The starting design is an 84-residue minibinder that lays its second and third helices against a largely helical face of a DUF86 domain-containing protein.

Target: MSSNKESITSDIVNEEVKYISNTLELMRDAHRISNDAYLESGSIQGGLSVISSLLEQDITDLEIDSLLNTLLERTKVLDIKYPDLNGIIESYRTI

Starting design: MNLKNISEKEAKRLFKKFQGLVGFNGGVDDIDFRLFLYAVRHFDKEKLKDFLLNHFRIYFVKNGISPKDEEEIIDEFLEFLEKV

Backbone model:
Amino acid sequence: MSSNKESITSDIVNEEVKYISNTLELMRDAHRISNDAYLESGSIQGGLSVISSLLEQDITDLEIDSLLNTLLERTKVLDIKYPDLNGIIESYRTI
Amino acid sequence: MNLKNISEKEAKRLFKKFQGLVGFNGGVDDIDFRLFLYAVRHFDKEKLKDFLLNHFRIYFVKNGISPKDEEEIIDEFLEFLEKV
Repeated sequence: MSSNKESITSDIVNEEVKYISNTLELMRDAHRISNDAYLESGSIQGGLSVISSLLEQDITDLEIDSLLNTLLERTKVLDIKYPDLNGIIESYRTI
Repeated sequence: MNLKNISEKEAKRLFKKFQGLVGFNGGVDDIDFRLFLYAVRHFDKEKLKDFLLNHFRIYFVKNGISPKDEEEIIDEFLEFLEKV
């Protein structure tokens, strides 16, 4: 299981944080998402930023997985509250 | 700041201090504290400041705290952490 930590890198997570942050700002400015959706998504970016830093540290795979699973649960709550949010974010990924 | 080995009990005390400065007392789920704990243990001052500003921004907005005041509150908290 130690190799799983090496397959998900700090750089990959950090790039995802940057993509999500930039995309959400553009979507808010274009009025494609509400200000509330923009603000509530900040907790996902914060969590991913912490995980990115932890991947550079000697932290157990169990702790990383625990944080990822909890963030996944939070994204599911956001998807229910803002049903178009994930689809809009993913539509910009190819740009 | 050298909070690398801070206990969960002390981190909870610091988290409650931060909550008091921002003005939220409840409704924060367990992941917010866990992320705070790991940020305090592992982030340098600059990264910790960015984390606190961005992750808890919704509470600043809910309490009507301006962007300028947000930064002042975070700077005050960071100065408090340096004394711990």

Binder helix 2 covers a hydrophobic patch around target V50, L54, L67 and L71, with salt bridges to target E63 and R74. Helix 3 runs along the target from L39 to V50. All structures and binding changes here are computed predictions, not measurements.

The first mutant is I31->V/D32->T, in helix 2, where I31 rests on target T70 and L71 and D32 pairs with target R74. Predicted binding suffers, and no reliable pose emerges. Reduced packing or a lost salt bridge could be responsible.

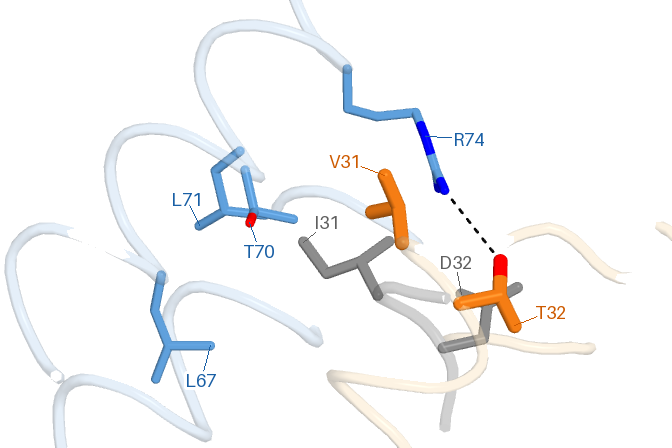
I31->V/D32->T beside target T70, L71 and R74, with old side chains gray, new ones orange and target residues blue. Here and below, any dashes link polar atoms that lie close in one sampled model; the text goes by what most predictions agree on, which may be fewer bonds.

L35->F/N54->T changes a helix 2 leucine lying on target G47 and V50 and a helix 3 asparagine grazing target G42. The model reports greatly improved binding, and this mutant becomes the parent. F35 additionally reaches target I51, L67 and L71, while T54 sits against target G42 and Q45. Binder R34 trades its salt bridge to target E63 for a hydrogen bond to T70. The ring plausibly fills the hydrophobic patch better, though either edit may contribute.

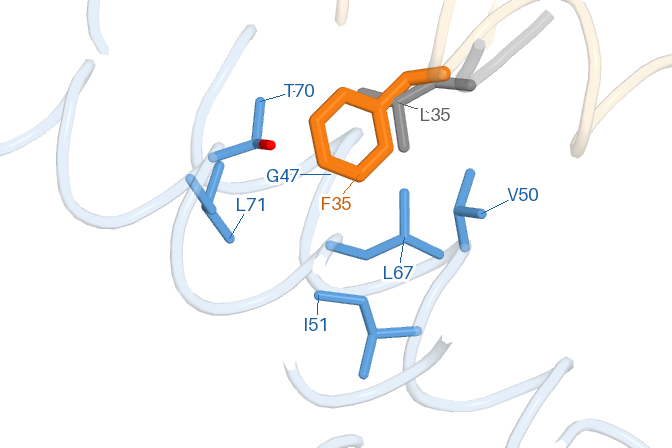
L35->F among target G47, V50, I51, L67 and L71.

F35->S/T54->S puts serine at both of those contact sites. Following these edits, the binder is expected to bind far less tightly than the parent. It has no dependable pose, probably because serine offers too little nonpolar surface.

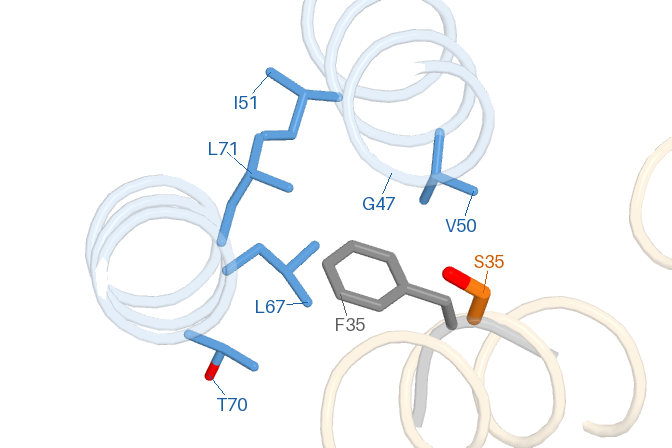
F35->S among target G47, V50, I51, L67 and L71.

F51->W/R57->L alters helix 3, where F51 covers target G46 and V50 and R57 hydrogen-bonds to target Y38, Q45 and the backbone of Y38 and L39. Modelled binding suffers badly. W51 keeps its packing and bonds to the target G46 backbone, but L57 only touches target L39. Losing the arginine's hydrogen bonds is a likely cost.

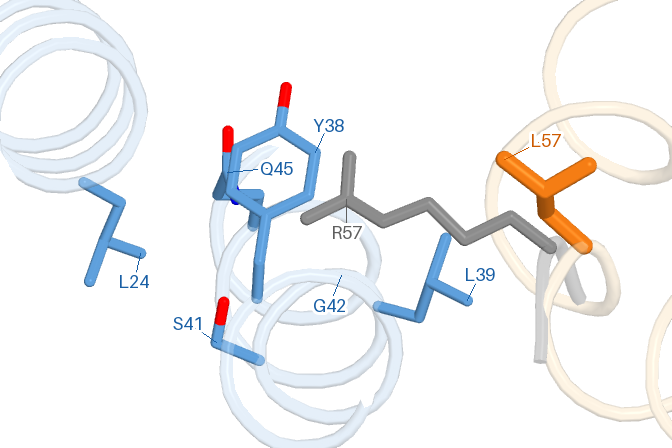
R57->L near target Y38, L39, G42 and Q45.

F35->W/Y38->W enlarges two helix 2 rings: F35 in the hydrophobic patch, and binder Y38, which lies on target L54 and L67 and hydrogen-bonds to E63. The prediction is severely impaired binding. Both tryptophans keep their neighbors and W38 adds target I59, but the E63 bond goes and binder R34 leaves target L67 and T70. The larger rings may crowd this area.

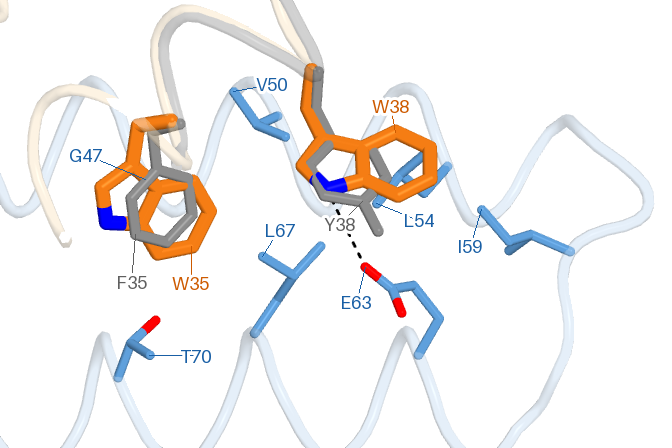
F35->W/Y38->W against target V50, L54, I59, E63 and L67.

T54->Q lengthens the side chain facing target G42 and Q45. With this edit, the binder is predicted to hold less tightly. Q54 touches the same residues, but binder H55 loses target G46 and binder R57 loses some contact with target Y38, suggesting that glutamine disturbs its neighbors.

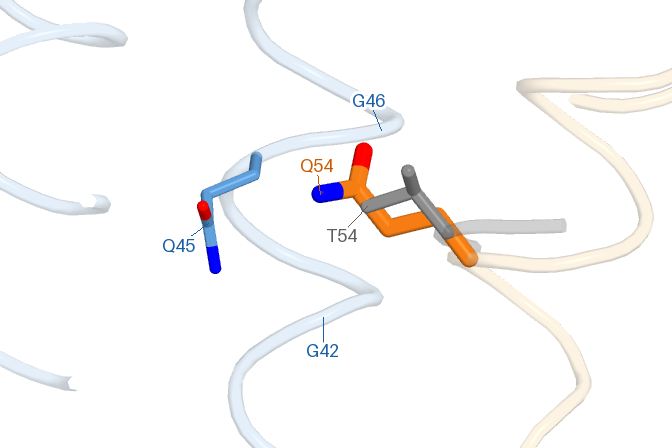
T54->Q beside target G42, Q45 and G46.

R57->F/V61->E replaces the arginine bonded to target Y38, L39 and Q45, and a helix 3 valine resting on L39. Computed binding falls sharply. Both new residues touch only target L39, and binder K62 comes near the like-charged target K81. The missing hydrogen bonds again offer an explanation, as does placing a carboxylate against leucine.

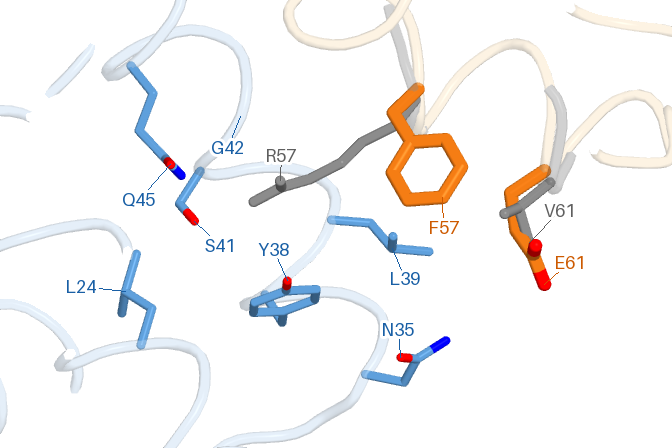
R57->F/V61->E near target Y38, L39, G42 and Q45.

F35->V/R57->K edits both the ring in the hydrophobic patch and that same arginine. The model indicates much weaker binding. V35 reaches only target G47 and V50, K57 only target L39, and binder R34 loses its hydrogen bonds. Valine seems too small, and lysine keeps the charge without reproducing arginine's bonding.

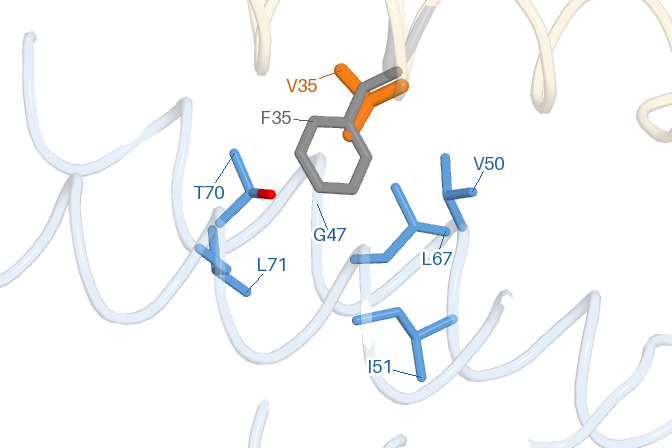
F35->V among target G47, V50, I51, L67 and L71.

H55->N swaps a helix 3 histidine that lies against target S43 and G46 and bonds to the S43 backbone. This mutant is expected to bind about as tightly as the parent, and is not kept. N55 retains the packing without the hydrogen bond, so that bond appears dispensable.

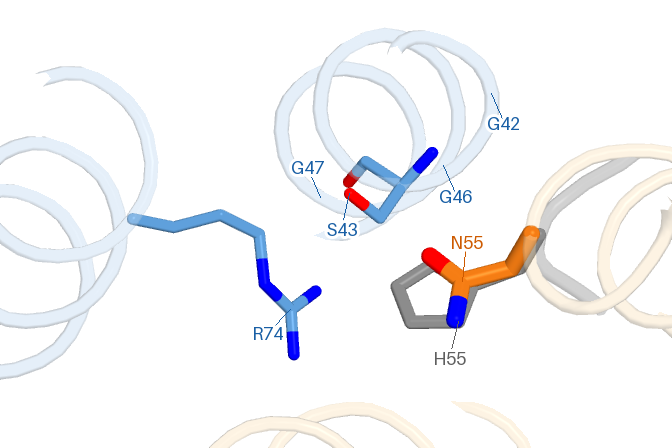
H55->N beside target S43 and G46.

K47->N/H55->K changes the same histidine along with a helix 3 lysine that brushes target S53. Predicted binding suffers heavily, with no trustworthy pose. A long, charged side chain may fit poorly against target S43 and G46, but the edits cannot be separated.

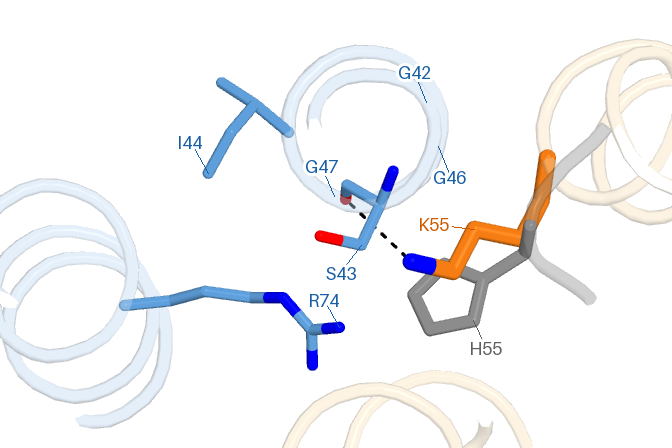
H55->K near target S43, G46 and R74.

Y38->G/F43->D replaces the binder tyrosine on target L54, E63 and L67 and a loop phenylalanine on target V50 and S53. The computed result is greatly impaired binding. The model cannot place the binder with confidence, presumably because two rings covering hydrophobic surface are gone; glycine may also destabilize helix 2.

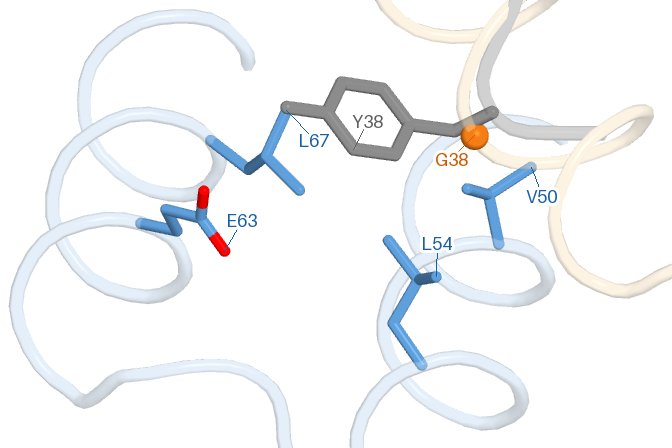
Binder Y38->G beside target V50, L54, E63 and L67.

D32->L/A39->L alters helix 2 at the aspartate paired with target R74 and an alanine just reaching target V50. After these edits, the binder is predicted to bind far more weakly, and its pose is uncertain. Leucine cannot form the salt bridge, and may be too bulky at position 39.

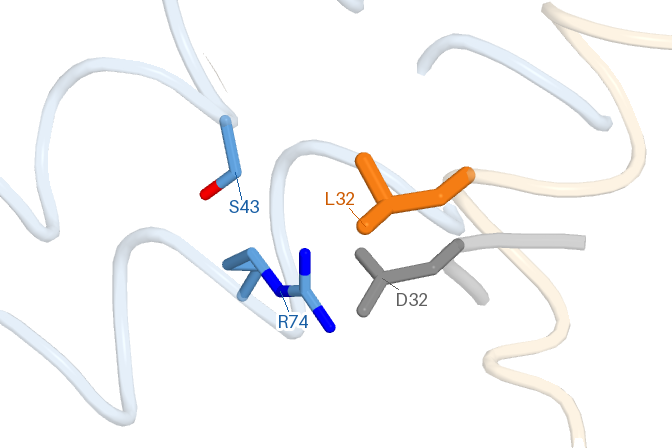
D32->L near target S43 and R74, with the mutant overlaid on the parent's pose.

F43->M/H55->Q changes the loop ring on target V50 and S53 and the histidine on target S43 and G46. Modelled binding improves, making this the new parent. M43 adds target S49, Q55 touches only target S43, and binder H42 gains a backbone hydrogen bond with target Q57. Flexible methionine may follow this surface better, though this mutant alone cannot assign credit.

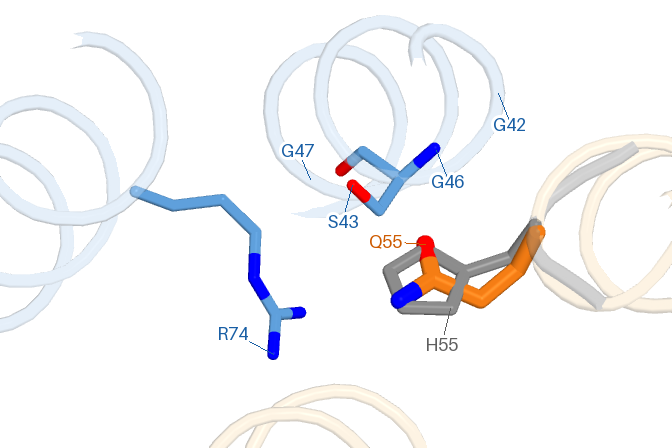
H55->Q beside target S43 and G46.

Q55->N shortens the amide resting on target S43. The model predicts tighter binding, and the edit is carried forward. N55 touches target G46 as well, suggesting that the shorter amide fits better than glutamine. Since asparagine merely matches histidine when F43 is present, the net gain over these two steps points to M43.

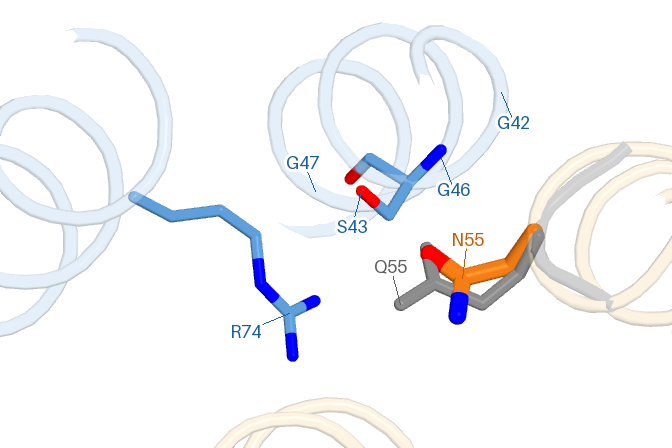
Q55->N beside target S43 and G46.

M43->Y/I58->K replaces the methionine on target S49, V50 and S53 and a helix 3 isoleucine on target L39 and E40. This binder is expected to hold much less tightly than the parent. Y43 bonds to the backbone of target S49 and V50, and K58 forms a salt bridge with target E40, but binder H42 loses target Q57 entirely. The new polar contacts apparently fail to make up for a disturbed fit.

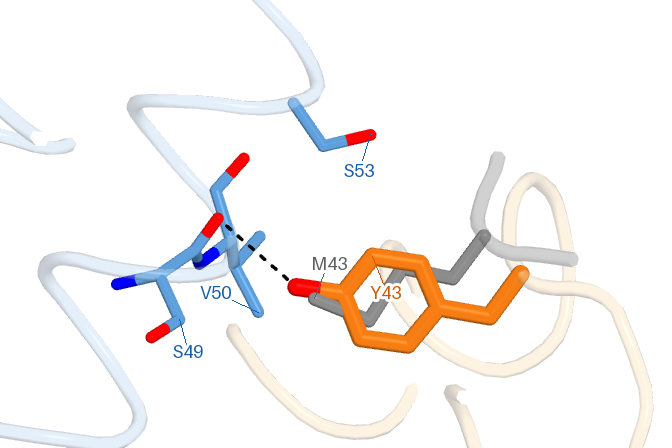
M43->Y against target S49, V50 and S53.

I31->H/D32->F changes the isoleucine now on target T70 and R74 and the aspartate paired with R74. Predicted binding drops steeply. Both new rings contact target S43 and R74, while the D32 salt bridge disappears and binder N55 loses S43. Every mutant lacking D32 fares worse, which suggests its charge matters, although it is never edited alone.

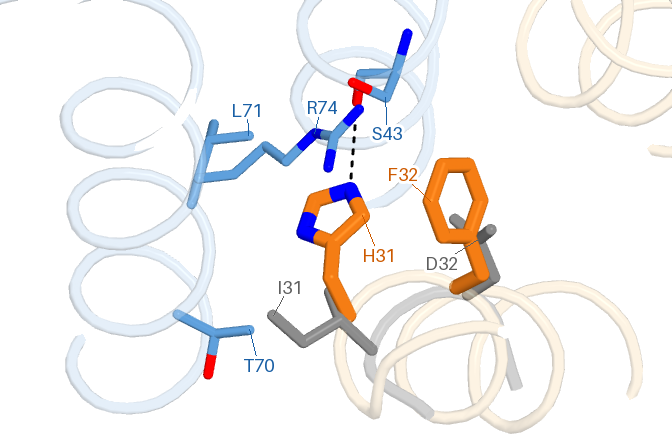
I31->H/D32->F near target S43, T70, L71 and R74.

V61->F enlarges the helix 3 residue resting on target L39. The model shows essentially unaltered binding, and the parent keeps valine. F61 still touches only target L39, so the extra bulk seems to find nothing more to cover.

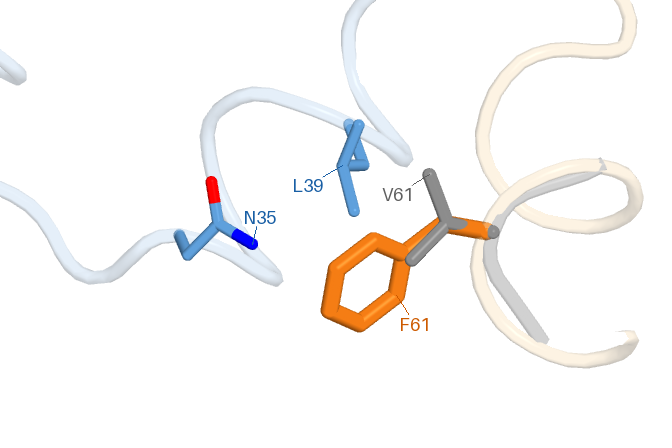
V61->F beside target N35 and L39.

The best design carries L35->F/F43->M/N54->T/H55->N. It has a confidently modelled interface and is predicted to bind far better than the starting design.

Final design: MNLKNISEKEAKRLFKKFQGLVGFNGGVDDIDFRFFLYAVRHMDKEKLKDFLLTNFRIYFVKNGISPKDEEEIIDEFLEFLEKV

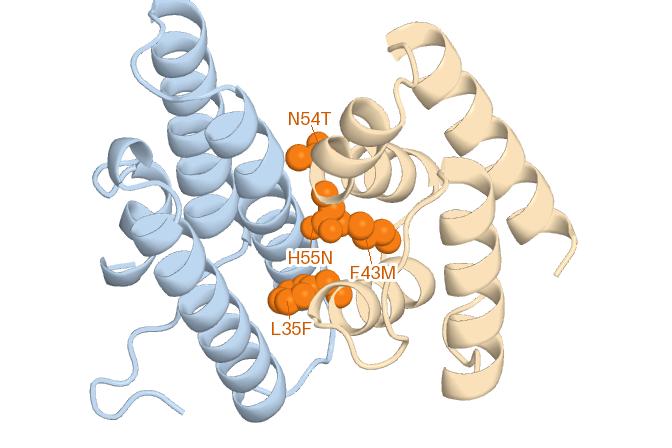
The final complex, with the target pale blue, the binder pale orange and side chains that differ from the start as orange spheres.

The predictions favor a hydrophobic center with phenylalanine at binder position 35, spanning target G47, V50, I51, L67 and L71, flanked by binder Y38, F51 and a flexible M43. Around it they favor retaining polar anchors: binder D32 against target R74, binder H42 against target Q57, and binder R57 bonding to target Y38, L39 and Q45. Compact polar residues such as T54 and N55 suit the target stretch from G42 to G46, while position 61 accepts valine or phenylalanine.

Glutamine at binder position 54 or 55 is less favored than those shorter residues. The other cautions come from paired edits and are less certain: avoid shrinking F35, putting tryptophans at 35 and 38, stripping the nonpolar side chains from 38 and 43, replacing D32 or R57, or introducing tyrosine at 43 or lysine at 55 or 58.